The target is a PTS EIIB type-2 domain-containing protein from Eubacteriales, possibly a single domain of it: MYKIMTICVNGVGTSIMAKKLVSNSISELGYNIKDIEIDETSFSKVETVSCDLLITTAGLGERIPDSVRSHIDVVTVVNMISGKEKMKEALKPYLEKAANDGLISKK

The starting binder is a nanobody (VHH): DVQLVESGGGVVQPGGSLRLSCVASGYTSNIRVMGWYRQAPGKEREKVAHIFDGGSIEYADSAKGRFTISRDESKNTVYLQMNSLRPEDTAAYYCRAIVGMFRVVYWGQGTLVTVSS

The predicted pose of the binder on its target:
């Protein structure tokens, strides 16, 4: 499974809404969502996170340690719960890389 | 660590069939992708088929309609059923696995397939 984790700020969306936005964006980009696991984590756990791609907001993104960025792709977006076209734009280069690396498949 | 062992290669006439097997052993719980690659003499190694732990299957254009990838219920053995074989299918066939968070790639030693009249 290609694993994506989301980090939201307090008072912004729920894990359900962020998961739906990410899932719909991936599917519309033409990738098989059944090869992809989407879950949430908190910023307090970020140093021990185990995933392929981390999605967060710009403010939190600046605070992601270099030790994490060295082996996990990090994407920042303006809005975690709406803005599907912006989410697709942000995800597209990382999903293309994952497909080229043989980690995910296209529909 | 993971070890991959291929079997089932051999010599076959054009139009014939072969079934390759790849058995994974060792620390196999974190295998993310298994697949088949081939390398013909004087050519680069190329993808033939992938099977993902989520169940998706992906074929190279050269394999579509003639080759079928599958795996057993344990997910530790992967098969390649090759039908309607052609001389250009002659190659060493390698099993490949991608394992774990760090995407470590493992290869088998290969099994030779020769298609000749």
């Amino acid at each position: 499974m290609y694993k994506i984790m989301t980090i939201c700020v307090n008072g912004v969306g729920t894990s359900i809404m962020a998961k739906k936005l990410v899932s719909n964006s991936i599917s519309e980009l033409g990738y098989n969502i059944k090869d992809i696991e989407i879950d949430e984590t908190s910023f307090s756990k970020v140093e021990t996170v185990s995933c392929d791609l981390l999605i967060t907001t710009a403010g939190l993104g600046e605070r992601i340690p270099d030790s994490v960025r060295s082996h996990i792709d990090v994407v920042t977006v303006v809005n975690m719960i709406s803005g599907k076209e912006k989410m697709k734009e942000a995800l597209k280069p990382y999903l293309e890389k994952a497909a080229n690396d043989g980690l995910i498949s296209k529909k | 660590d993971v070890q991959l062992v291929e079997s089932g290669g051999g010599v076959v006439q054009p139009g014939g069939s072969l079934r390759l097997s790849c058995v994974a052993s060792g620390y196999t719980s974190n295998i993310r992708v298994m697949g088949w690659y081939r390398q013909a003499p004087g050519k680069e190694r190329e993808k033939v088929a992938h099977i993902f732990d989520g169940g998706s299957i992906e074929y190279a254009d050269s394999a579509k309609g003639r080759f079928t990838i599958s795996r057993d219920e344990s997910k530790n053995t992967v098969y390649l059923q090759m039908n309607s074989l052609r001389p250009e299918d002659t190659a060493a066939y390698y099993c490949r696995a991608i394992v774990g968070m760090f995407r470590v790639v493992y290869w088998g030693q290969g099994t030779l397939v020769t298609v000749s009249s």

Numbering runs sequentially along each chain, without an antibody scheme. Every structure here is a computer model, and every effect on binding is predicted from those models rather than measured.

The site combines the target's acidic Asp35 and Asp52 with its Met1, His71 and a C-terminal loop around Leu103. In the starting binder, Arg32 of CDR1 and Arg103 of CDR3 form salt bridges with target Asp52. In CDR2, Phe52 lies against target Asp35 and the C-terminal loop, while Asp53 and Ser56 supply hydrogen bonds. CDR3 also covers target Ser50, His71 and Leu103. Each mutant is built on the best design so far, called the current lead, and compared with it.

## Mutant 1: positions 53, 54 and 98

Here's what p.Asp53Ser, p.Gly54Ser and p.Ile98Thr do to this binder: they sharply lower its predicted affinity. In the lead, Asp53 packs against target Met1 and hydrogen-bonds to its backbone, Gly54 grazes target Met1, Lys34 and Asp35, and Ile98 rests on target Leu103. The mutant cannot be placed reliably, so its contacts are unknown and no single mutation can be blamed. The starting design stays.

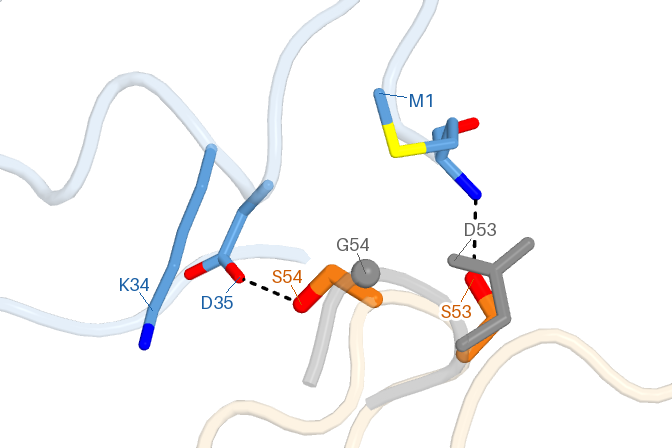
Binder mutations p.Gly54Ser and p.Asp53Ser, with old side chains in gray, new ones in orange, and target Met1, Lys34 and Asp35 in blue. In every panel, a dashed line is a polar contact in that particular model; some don't hold up in repeat predictions, and the text doesn't count them.

## Mutant 2: positions 32, 52 and 54

After p.Arg32Asn, p.Phe52Asn and p.Gly54Asp, the binder is expected to show a large loss in affinity. No dependable binding geometry emerges. The mutations remove the charge paired with target Asp52, take away the ring lying on the C-terminal loop, and add an acid near target Asp35. Their effects cannot be separated, and the set is dropped.

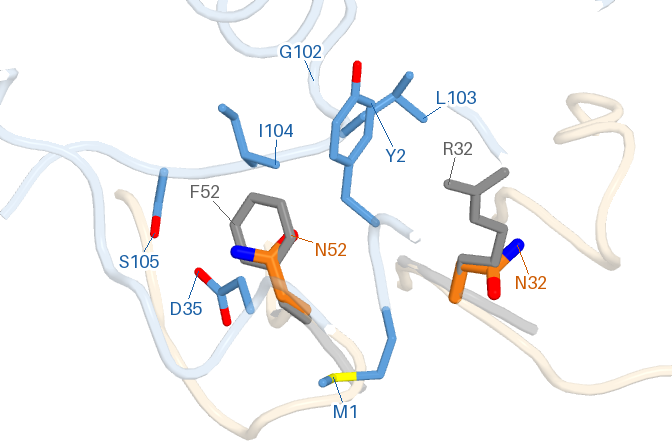
Mutations p.Phe52Asn and p.Arg32Asn, overlaid on the lead's pose, with target Met1, Asp35 and Gly102 to Ser105.

## Mutant 3: position 54

Against the current lead, p.Gly54Ile is predicted to be far worse. Glycine only brushes target Met1, Lys34 and Asp35, and with isoleucine the binder finds no clear placement. In this version of CDR2, the bulky side chain may lack room or restrict a backbone that glycine leaves flexible. The lead is unchanged.

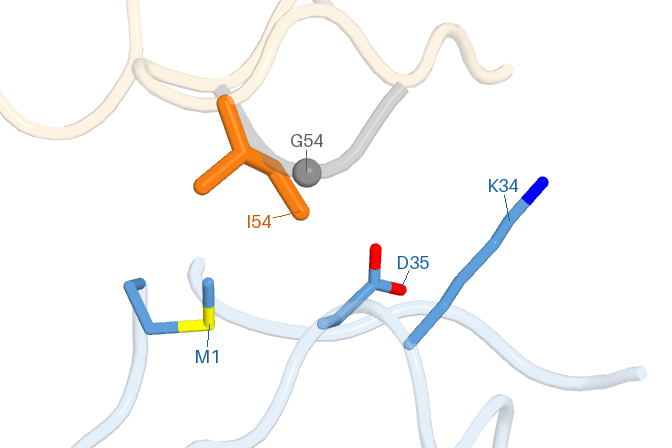
Mutation p.Gly54Ile beside target Met1, Lys34 and Asp35.

## Mutant 4: positions 53, 54 and 102

Together, p.Asp53Gly, p.Gly54Arg and p.Phe102Leu greatly lower the computed affinity. The lead uses Asp53 to hold the backbone of target Met1 and Phe102 to cover target His71, but the mutant's contacts are too uncertain to read. Losing the Asp53 side chain while adding a long arginine next door could unsettle CDR2, though neither change is isolated. All three are discarded.

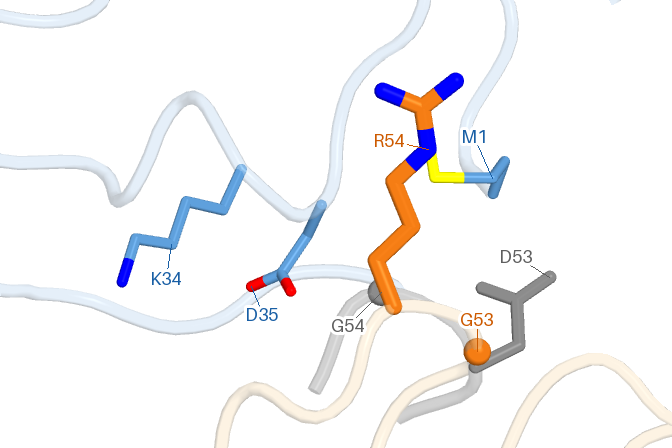
Mutations p.Gly54Arg and p.Asp53Gly near target Met1, Lys34 and Asp35.

## Mutant 5: position 98

After p.Ile98Leu, the binder shows a predicted gain in affinity over the current lead. This CDR3 residue packs against target Leu103 both before and after. Leucine has the same size and oily character as isoleucine but branches farther from the backbone, so the gain plausibly comes from a better fit of shapes. Leu98 is carried forward.

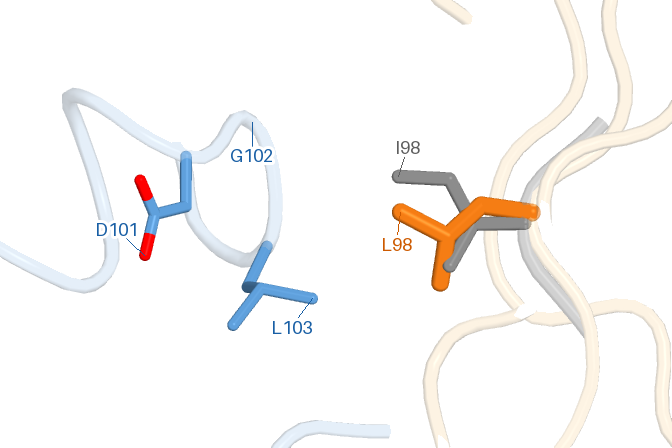
Mutation p.Ile98Leu with target Asp101, Gly102 and Leu103.

## Mutant 6: positions 32, 54 and 103

The comparison of p.Arg32Val, p.Gly54Arg and p.Arg103Asp with the current lead comes out far worse in the prediction. Both arginines that pair with target Asp52 are gone, and one becomes an acid that could repel it. That is a reasonable explanation, but the complex is unresolved and position 54 changes too. The lead stands.

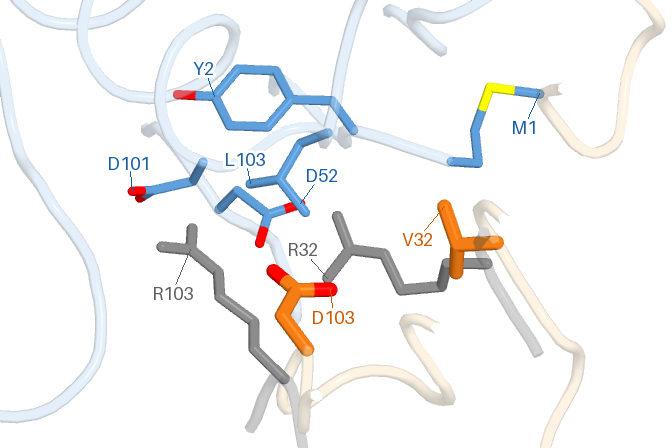
Mutations p.Arg103Asp and p.Arg32Val with target Met1, Asp52, Asp101 and Leu103.

## Mutant 7: position 103

Here's what p.Arg103Lys does: it lowers predicted affinity. Lysine keeps arginine's packing against target Leu103 but loses the salt bridge to target Asp52, while binder Met101 picks up contact with target His71. The charge is the same, so the shorter side chain may simply miss the acid in this setting. The lead keeps Arg103.

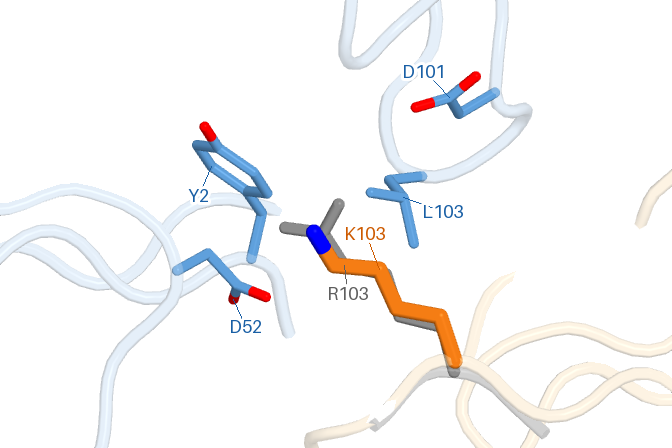
Mutation p.Arg103Lys among target Tyr2, Asp52, Asp101 and Leu103.

## Mutant 8: position 56

With p.Ser56Leu, the binder is expected to lose much of its affinity. In the current lead, the serine hydrogen-bonds to target Asp35 and Ser105. Leucine's side chain can make neither bond and brings nonpolar bulk to a polar spot, which may be why the mutant has no convincing position on the target. Ser56 is retained.

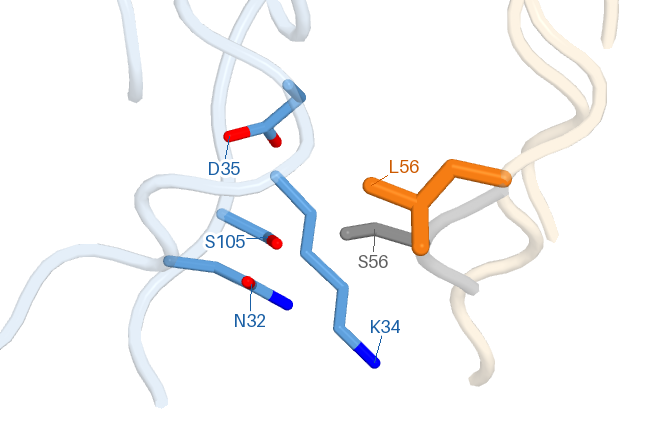
Mutation p.Ser56Leu near target Asn32, Lys34, Asp35 and Ser105.

## Mutant 9: position 104

Set beside the current lead, p.Val104Ile is predicted to be about equivalent. Neither side chain makes lasting contact with the target, which fits the neutral result. Nearby in CDR3, binder Met101 shifts its packing from target Ser50 to Cys51. The mutation is not adopted.

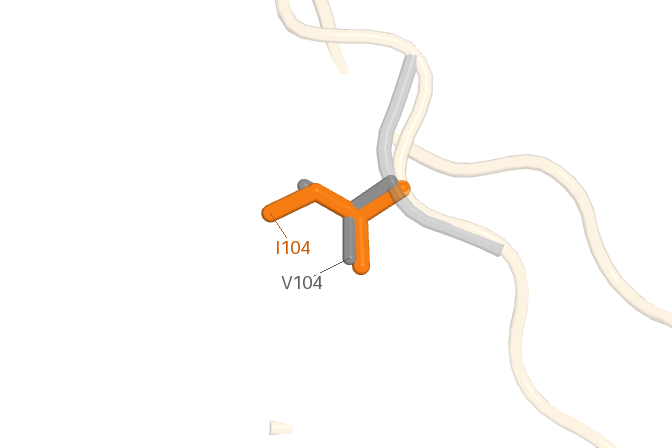
Mutation p.Val104Ile, with no target residue close enough to draw.

## Mutant 10: positions 54, 56 and 58

Combining p.Gly54Thr, p.Ser56Thr and p.Glu58Asp lowers the modelled affinity steeply. Thr54 packs against target Met1. Thr56 lies against target Lys34 and Asp35, keeping the hydrogen bond to Asp35 but losing the one to Ser105. Asp58 rests on target Ser105, which Glu58 only skims. Elsewhere, binder Val33 gains contact with target Leu103, and binder Arg96 and Leu98 with target Asp101. These mostly added contacts do not explain so large a loss. The lead remains.

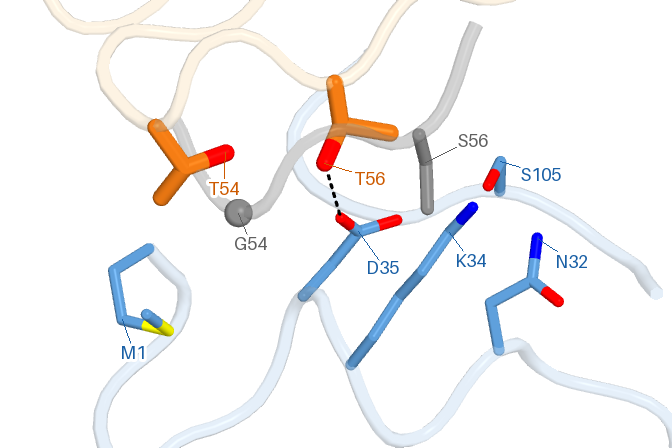
Mutations p.Ser56Thr and p.Gly54Thr with target Met1, Lys34, Asp35 and Ser105.

## Mutant 11: position 55

After p.Gly55Leu, predicted affinity falls far below that of the current lead. Glycine lightly touches target Lys34 and Asp35, whereas leucine finds no consistent partner. Over in CDR3, Arg103 gains a salt bridge with target Asp101 but nears the like-charged target Lys97. Such distant changes suggest that replacing the glycine reshapes the loop and shifts the binder. Gly55 stays.

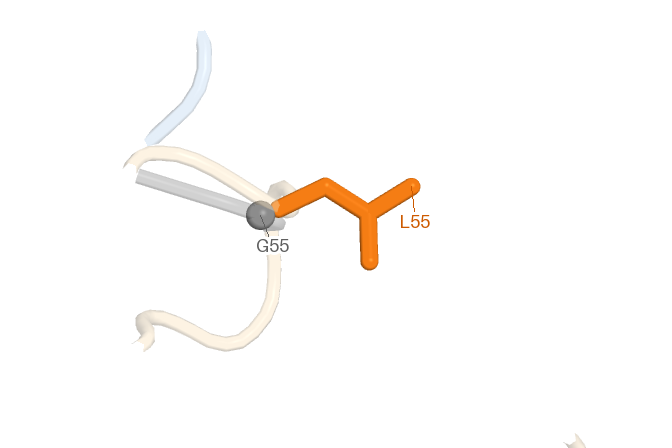
Mutation p.Gly55Leu, with no target residue within drawing range.

## Mutant 12: position 56

Relative to the current lead, p.Ser56Lys is computed to be far worse. Lysine might seem a natural partner for target Asp35, yet no trustworthy complex results. It may be too long to reproduce serine's close hydrogen bonds to target Asp35 and Ser105, and target Lys34 could repel it. It is set aside.

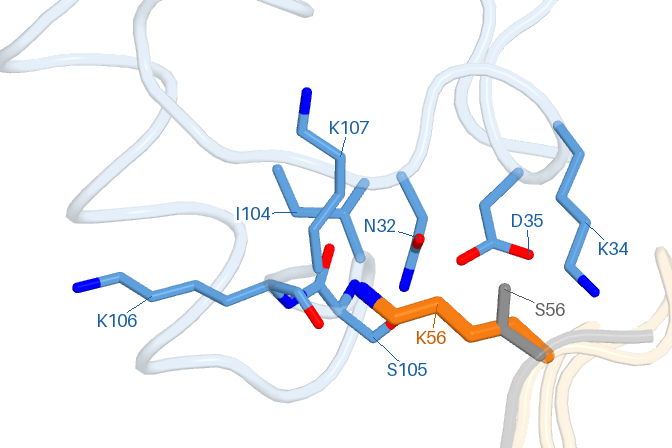
Mutation p.Ser56Lys, overlaid on the lead's pose, with target Lys34, Asp35 and Ile104 to Lys107.

## Mutant 13: positions 32, 50 and 54

Here's what p.Arg32Ile, p.His50Gln and p.Gly54Thr do: they greatly reduce predicted affinity. In the lead, Arg32 pairs with target Asp52, while His50 just reaches target Gly102 and Gly54 makes only glancing contact. The missing positive charge is a plausible cause, but with three mutations and an uncertain binding mode, that remains a guess. None is kept.

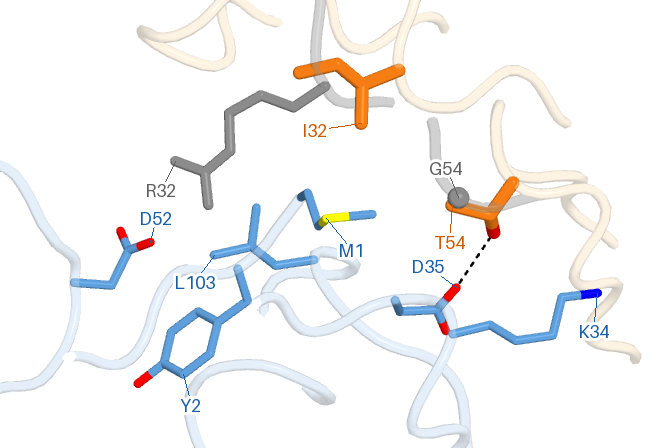
Mutations p.Gly54Thr and p.Arg32Ile with target Met1, Asp35, Asp52 and Leu103.

## Mutant 14: position 103

Following p.Arg103His, the binder shows a large predicted loss in affinity, and its placement becomes unclear. Arginine both bridges to target Asp52 and lies along target Leu103. Histidine is shorter and mostly uncharged at neutral pH, so it probably fills that double role poorly. The lead is unchanged.

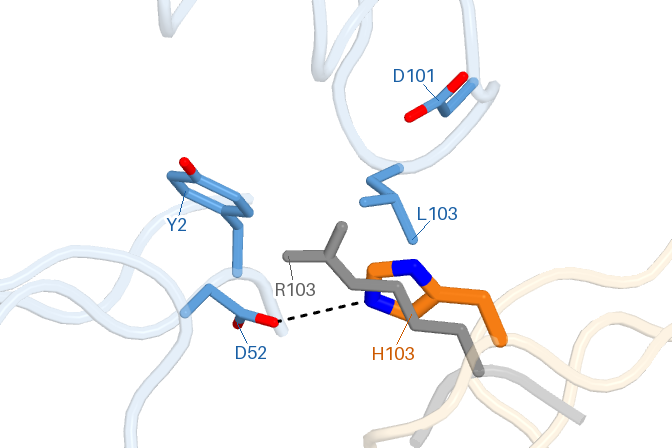
Mutation p.Arg103His among target Tyr2, Asp52, Asp101 and Leu103.

## Mutant 15: position 52

Against the current lead, p.Phe52Asn is predicted to be far better. The phenyl ring packs against target Asp35 and Gly102 to Ser105, whereas asparagine hydrogen-bonds to target Asp35 and the backbone of target Leu103. Binder Arg32 gains a hydrogen bond to the target's Met1 backbone and packing against its Leu103, and binder Val33 now meets target Gly102.

The small amide probably satisfies polar groups that the ring merely covers, and may let CDR1 settle closer. The same mutation appears in mutant 2, a reminder that a losing combination can hide a useful change. Asn52 joins Leu98 in the lead.

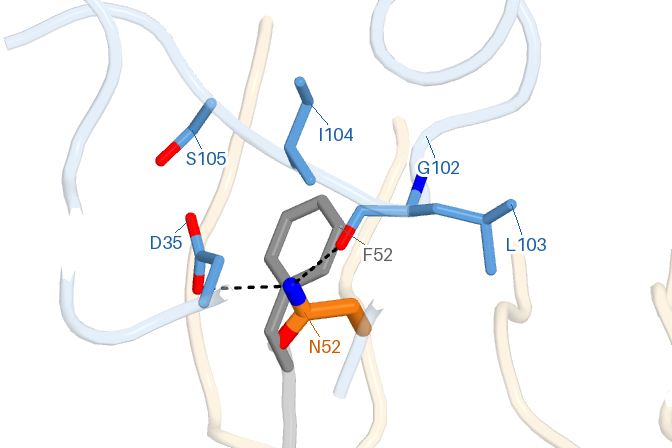
Mutation p.Phe52Asn with target Asp35 and Gly102 to Ser105.

## Mutant 16: position 102

Introducing p.Phe102Met leaves predicted affinity about unchanged. Methionine packs against target His71 just as phenylalanine does, suggesting that this contact does not require an aromatic ring. The lead keeps Phe102.

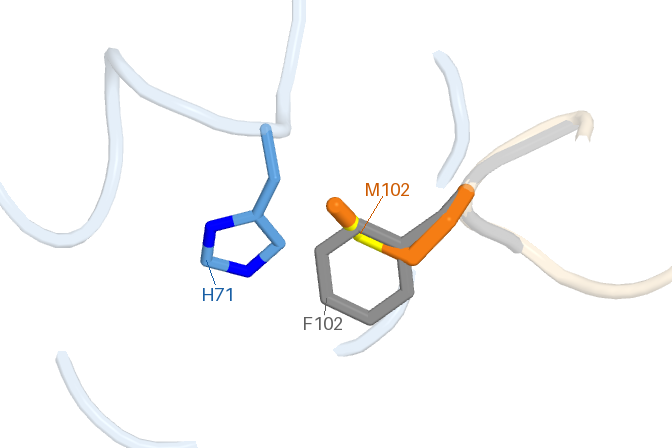
Mutation p.Phe102Met beside target His71.

## Mutant 17: position 56

After p.Ser56Val, the binder is expected to lose affinity relative to the current lead. Serine's hydrogen bond to target Asp35 gives way to faint contact with target Asp35 and Ser105. Binder Asn52 also loses its hydrogen bonds, and binder Arg103 its bridge to target Asp52, although binder Lys47 gains a bond to the backbone of target Asn100. The serine seems to help align the wider interface, and it stays.

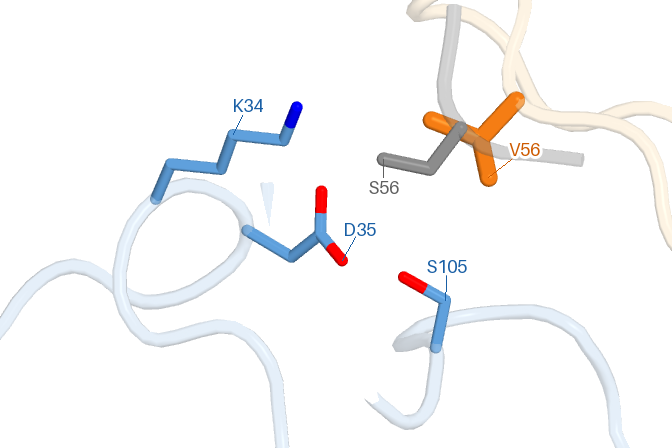
Mutation p.Ser56Val near target Lys34, Asp35 and Ser105.

## Mutant 18: positions 54, 102 and 103

Compared with the current lead, the set p.Gly54Val, p.Phe102His and p.Arg103Lys is predicted to be better. Val54 packs against target Met1 and Asp35, where this lead's glycine has no stable contact. His102 preserves the packing against target His71. Lys103 keeps the bridge to target Asp52 and the contact with target Leu103, giving up arginine's bridge to target Asp73 but also escaping the like charge of target Lys97.

Added packing and reduced repulsion may both help, though no mutation can be credited alone. All earlier substitutions at binder positions 54 and 103 are made on leads with Phe52, so the Asn52 lead may accommodate them differently. All three mutations are carried forward.

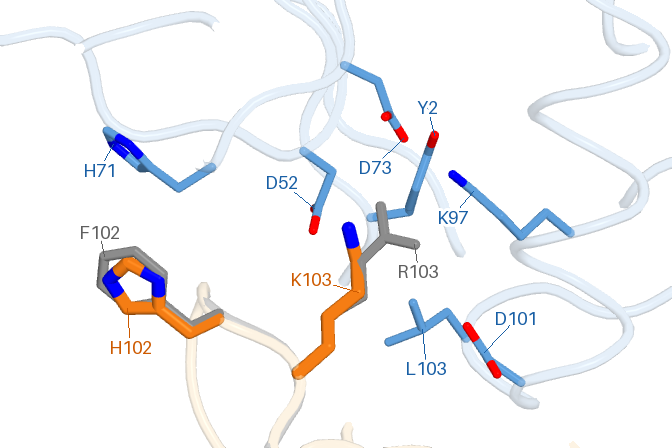
Mutations p.Arg103Lys and p.Phe102His with target Asp52, His71, Asp73, Lys97 and Leu103.

## What the predictions favor

Mutant 18 is the best design overall, carrying p.Phe52Asn, p.Gly54Val, p.Ile98Leu, p.Phe102His and p.Arg103Lys. Its interface is modelled with confidence, and it is predicted to bind far better than the starting design.

Final sequence: DVQLVESGGGVVQPGGSLRLSCVASGYTSNIRVMGWYRQAPGKEREKVAHINDVGSIEYADSAKGRFTISRDESKNTVYLQMNSLRPEDTAAYYCRALVGMHKVVYWGQGTLVTVSS

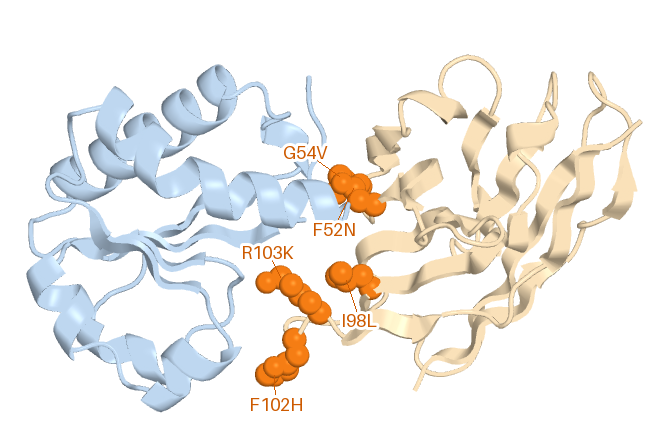
The final complex, with the target in pale blue, the binder in pale orange, and side chains that differ from the start as orange spheres.

Around target Asp35, the predictions favor small hydrogen-bonding side chains: asparagine at binder position 52 and serine at 56, with binder Asp53 holding the backbone of target Met1. Facing target Asp52, they favor long, positive side chains at binder positions 32 and 103. Lysine serves at 103 in the final design, where it reaches the acid. Target Leu103 is better matched by leucine than isoleucine at binder position 98, while target His71 accepts phenylalanine, methionine or, in combination, histidine at binder position 102. In the final model, binder Arg96 also pairs with target Asp101, and binder Glu58 bonds to the backbone of target Lys106.

The predictions argue against removing the positive charges that face target Asp52, putting larger or nonpolar residues at binder position 56, and adding leucine's bulk at 55. Binder position 54 calls for caution: the only favorable mutant that replaces its glycine has valine there, alongside Asn52, His102 and Lys103.